Client: The target is antibiotic biosynthesis monooxygenase from Sphingobacteriaceae, possibly a single domain of it.

Target sequence: MMIRLVKMEFEEDKVALFSSIFEKVKPMILKMDGCVDVNLHQDIKNSNIFFTISHWENEAALNVYRDSELFIKTWKKVKPLFKNKAEAWSLSS

Starting nanobody, numbered sequentially: QVQLQESGGGLVQSGGSLRLSCAASRNISRLAKSGWYRQAPGNQRELVASIQKSGIESYVDSVKGRFTISRDIAENTVYLQMNSLNPEDTAVYYCKGVELLNGVITKYWGKGTQVTVSS

Consultant: All structures and effects on binding here come from computation rather than measurement.

Client: What does S58->A do in the binder's CDR2?

Consultant: It is predicted to be beneficial. Serine and alanine both rest against the target's K31. The serine hydroxyl has no hydrogen-bond partner on the target, so shedding it may suit the hydrocarbon part of that lysine. This variant becomes the current lead.

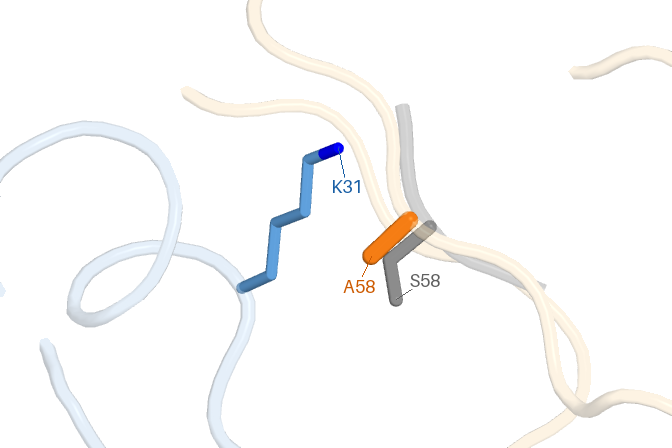
S58->A beside target K31, with the old side chain gray, the new one orange and target residues blue. Each close-up shows one of several predicted models, with close polar atoms joined by dashes; some don't hold up in repeat predictions, and the text doesn't count them.

Client: And I105->T, in CDR3?

Consultant: That is expected to hurt badly. Isoleucine nestles among the target's M1, V36, H55 and W56, whereas the threonine variant has no reliable predicted placement. A smaller, more polar side chain probably fills this largely hydrophobic patch poorly.

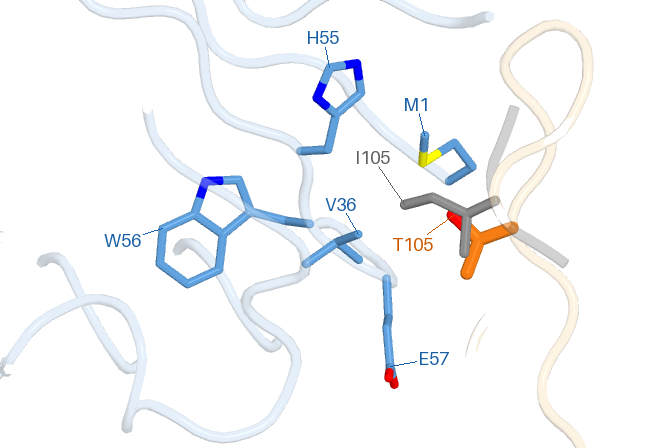
I105->T with target M1, V36, H55, W56 and E57.

Client: How about L100->N in the same loop?

Consultant: The mutation is predicted to be strongly deleterious. Leucine lies against the target's V36 and H55. With asparagine, the complex cannot be modelled with confidence, perhaps because an amide is a poor substitute for leucine's nonpolar surface.

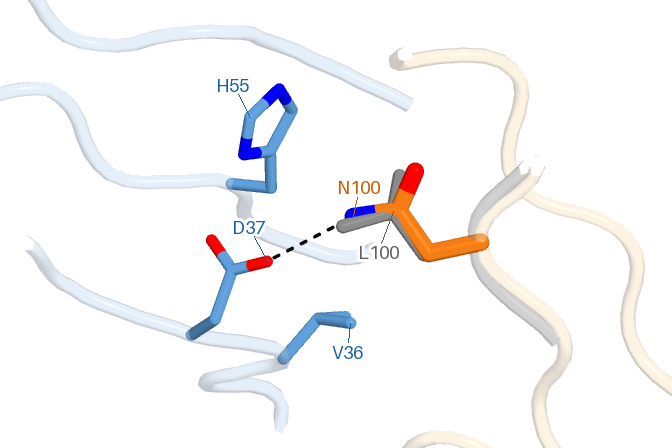
L100->N with target V36, D37 and H55.

Client: What happens with K96->Y, at the base of CDR3?

Consultant: Expect it to hurt a great deal. Lysine forms a salt bridge with the target's E57, which uncharged tyrosine cannot reproduce. The variant's binding position is uncertain, so lost charge and added bulk are both possible causes.

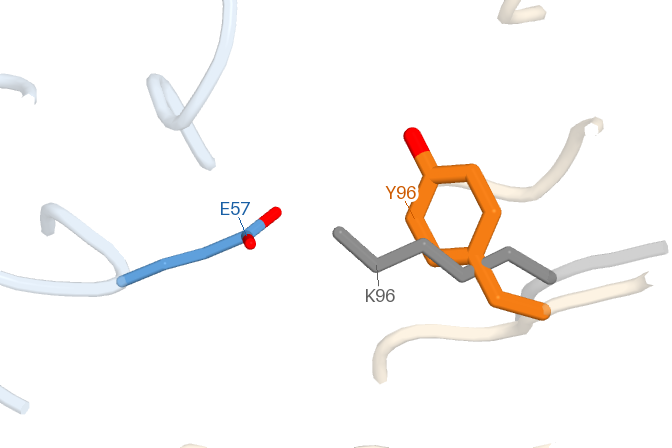
K96->Y near target E57.

Client: What about G103->N, also in CDR3?

Consultant: It is expected to help. Glycine offers only a backbone hydrogen bond to the target's S93. That bond drops out, but asparagine reaches the target's I3 and hydrogen-bonds to its H55, which plausibly outweighs the loss. The current lead now carries A58 and N103.

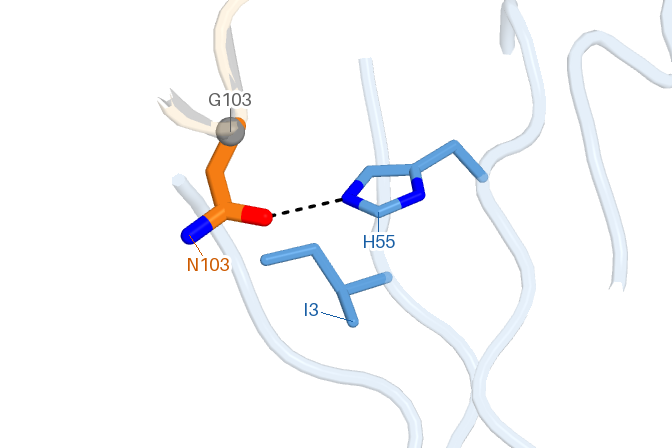
G103->N with target I3 and H55.

Client: How does I56->Q fare in CDR2?

Consultant: It is predicted to be highly deleterious. Isoleucine leans on P27 and K31 in a target helix, while glutamine only grazes P27 and loses K31. The proline ring and lysine stem seem to need a nonpolar partner.

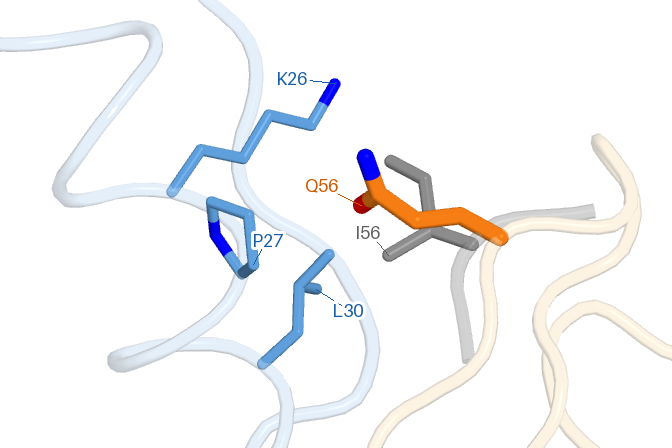
I56->Q, with the old binder laid onto the new pose, near target K26, P27 and L30.

Client: And Q52->F, in that loop too?

Consultant: This one is expected to hurt severely. Glutamine touches the target's L30 and hydrogen-bonds to its V36 backbone, but phenylalanine keeps only the L30 contact. Binder K33 also loses its bonds to the target's L30 and M32 backbone, and binder Y37 no longer rests against target D33. New links from binder K33 to target E57 and binder N103 to target S93 apparently cannot compensate.

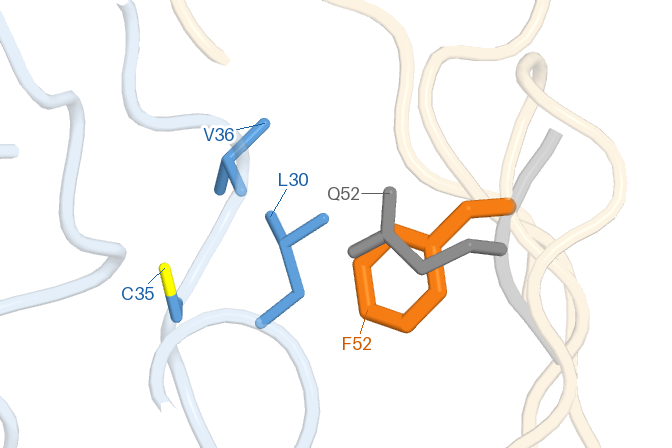
Q52->F with target L30, C35 and V36.

Client: What does K33->M do in CDR1?

Consultant: A strongly deleterious effect is predicted. The lysine hydrogen-bonds to the target backbone at L30, M32 and C35, and no dependable complex emerges with methionine. It has a similar reach but cannot donate hydrogen bonds to carbonyl oxygens, which likely explains the loss.

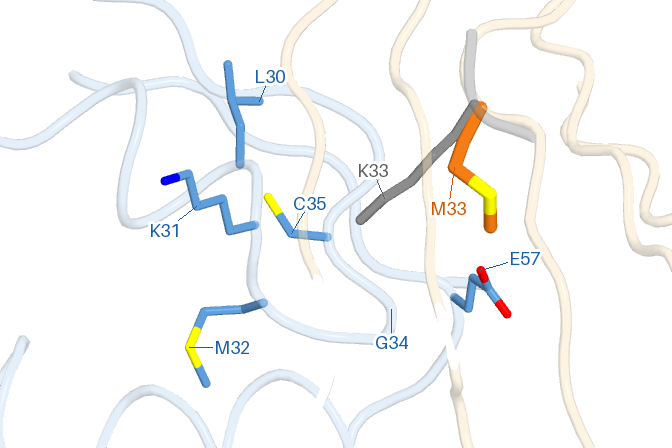
K33->M, with the variant laid onto the earlier design's pose, near target L30, M32 and C35.

Client: What about I105->Q in CDR3?

Consultant: It is expected to hurt greatly. In the current lead, isoleucine contacts the target's M1, V36, H55, W56 and E57, while glutamine leaves the binder's placement unresolved. Together with threonine, this suggests that the patch rejects polar side chains, whether short or long.

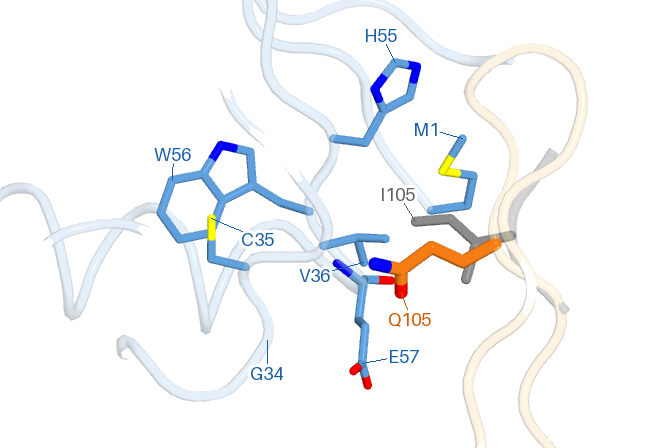
I105->Q, with the variant laid onto the earlier design's pose, near target M1, V36, H55, W56 and E57.

Client: And L100->I?

Consultant: That is predicted to be very deleterious. Leucine here touches the target's V36, D37 and H55, and isoleucine retains all but D37. So small a difference hardly explains the size of the effect. Branching closer to the backbone may fit poorly, in which case shape matters as well as hydrophobicity.

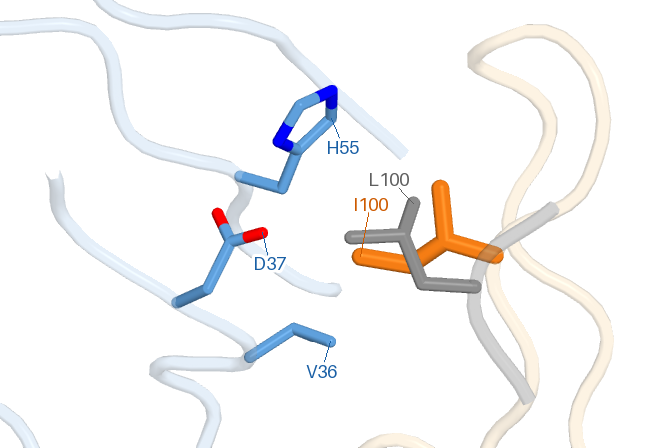
L100->I with target V36, D37 and H55.

Client: How does Q52->Y turn out in CDR2?

Consultant: It is expected to hurt substantially. Tyrosine gives up glutamine's bond to the target's V36 backbone, instead hydrogen-bonding to the backbone at L30 and C35 and lying against L30 and V36. Meanwhile, binder K33 loses its bonds to target L30 and M32, and binder I56 leaves target K31. The large ring seems to make its contacts at its neighbors' expense.

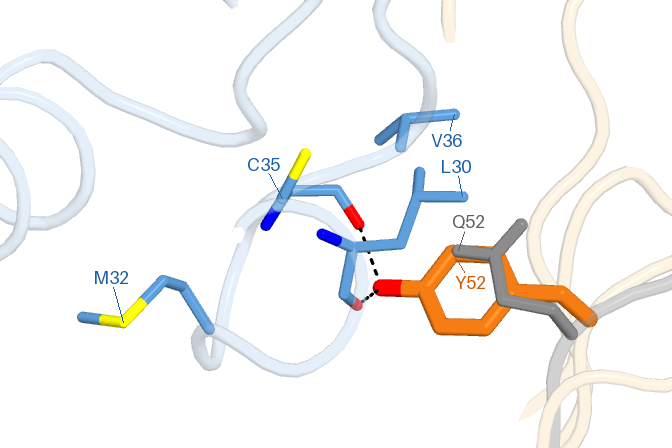
Q52->Y with target L30, M32, C35 and V36.

Client: What about A58->L?

Consultant: This mutation is predicted to be sharply deleterious. Leucine touches the target's K31 as alanine does, and binder N103 gains a backbone bond to target S93. However, binder K33 loses its bond to target M32, and binder Y37 stops resting against target D33. The extra bulk may nudge the binder away from that loop.

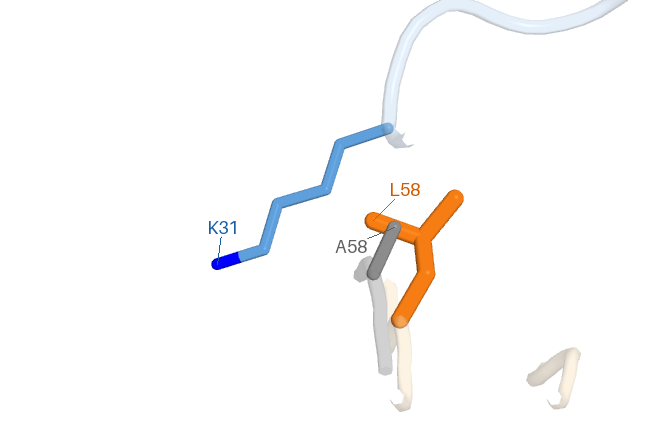
A58->L beside target K31.

Client: And A58->G?

Consultant: Its effect is predicted to be neutral. Glycine only brushes the target's K31, while binder N103 picks up the backbone bond to target S93. Staying small seems more important here than alanine's methyl contact. The current lead keeps A58.

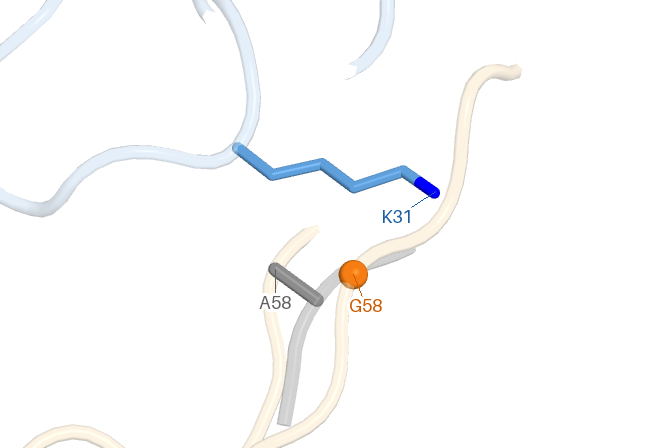
A58->G beside target K31.

Client: What does Q52->H do?

Consultant: It is predicted to be strongly beneficial. Histidine preserves glutamine's contact with the target's L30 and its bond to the V36 backbone, and adds a hydrogen bond to D37. Binder K53 also gains a salt bridge with that aspartate, and binder N103 a backbone bond to target S93. The compact polar ring probably engages this strand without disturbing binder K33. H52 joins A58 and N103 in the current lead.

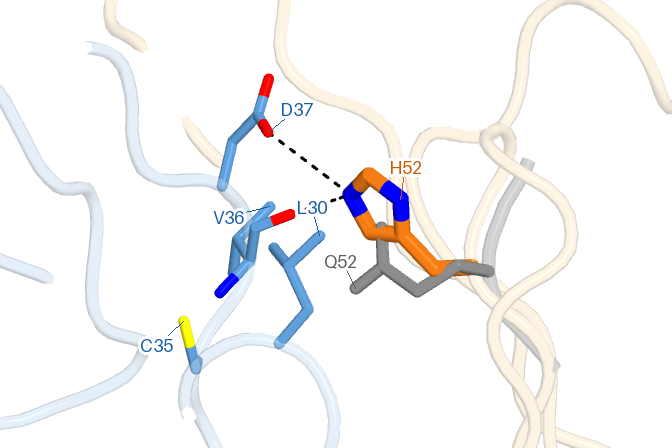
Q52->H with target L30, C35, V36 and D37.

Client: How about V98->F in CDR3?

Consultant: A neutral result is predicted. Phenylalanine keeps valine's contact with the target's V36 and extends to E57, while binder K107 reaches target M1. In exchange, binder L100 loses target V36 and binder N103 loses its bond to target S93. Gains and losses appear to cancel, and V98 stays.

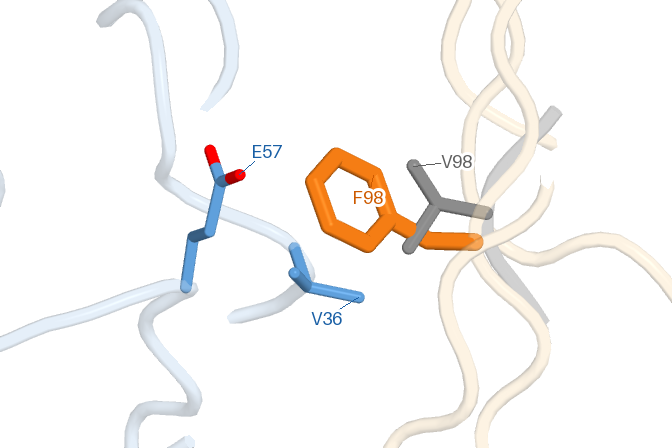
V98->F with target V36 and E57.

Client: And K33->R in CDR1?

Consultant: That is expected to hurt. Arginine still hydrogen-bonds to the target backbone at L30 and C35, but misses M32. Its broad, flat tip probably fits this cluster of carbonyls less well than lysine's compact one, so positive charge alone seems insufficient.

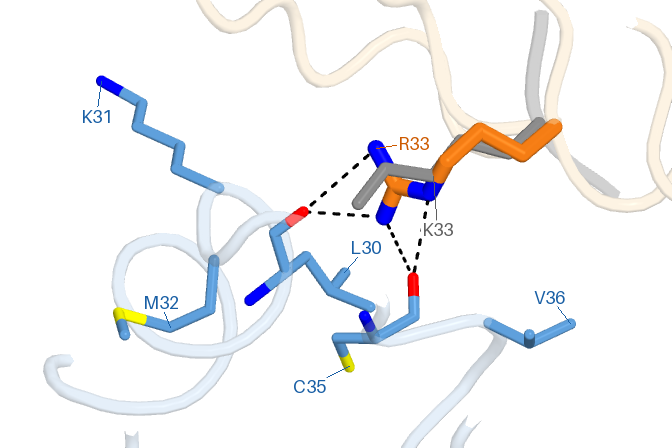
K33->R with target L30, K31, M32, C35 and V36.

Client: What about H52->W in CDR2?

Consultant: It is predicted to be severely deleterious. Histidine engages the target's L30, V36 and D37, whereas tryptophan yields no trustworthy model of the complex. Like phenylalanine and tyrosine, it may be too bulky for this spot.

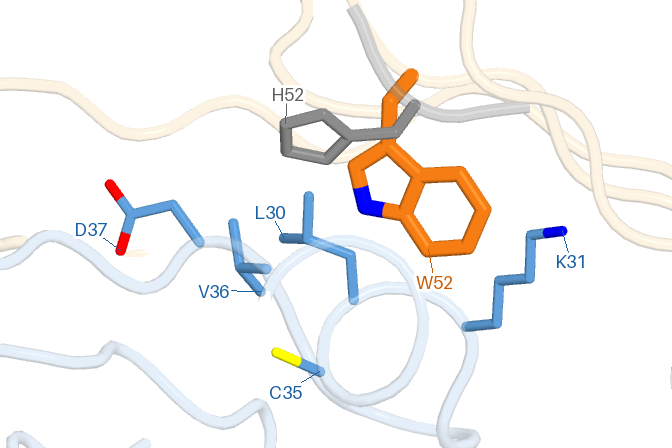
H52->W with target L30, K31, C35, V36 and D37.

Client: Which design comes out best overall?

Consultant: The one combining S58->A, G103->N and Q52->H. It is predicted to bind far better than the starting nanobody, and its interface is modelled with confidence.

Final sequence: QVQLQESGGGLVQSGGSLRLSCAASRNISRLAKSGWYRQAPGNQRELVASIHKSGIEAYVDSVKGRFTISRDIAENTVYLQMNSLNPEDTAVYYCKGVELLNNVITKYWGKGTQVTVSS

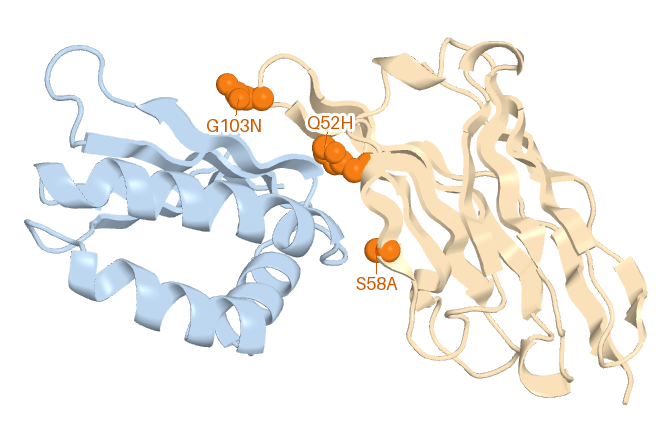
The whole final complex, with the target pale blue, the binder pale orange and side chains that differ from the start as orange spheres.

Client: So what does this target want from a binder?

Consultant: The predictions favor precisely placed polar groups alongside well-fitting nonpolar ones. On the polar side, that means binder K33 for the target backbone at L30, M32 and C35, and binder K96 for target E57. Histidine at binder position 52 bonds to the target's V36 backbone and D37, with binder K53 pairing with the same aspartate. Binder N103 adds contacts with target I3 and H55.

On the nonpolar side, they favor binder I105 and L100 over the patch around target V36 and H55, and binder I56 against target P27 and K31. Binder position 58 does best with alanine or glycine, while 98 tolerates valine or phenylalanine. Binder Y37 and L47 meet target D33, though no variant tests them.

The predictions argue against polar replacements at binder positions 56, 100 and 105, large aromatics at 52, bulk at 58 and giving up the lysine at 33 or 96. Even conservative swaps such as L100->I and K33->R are expected to hurt, as are new contacts that come at the cost of binder K33's hold on the target backbone.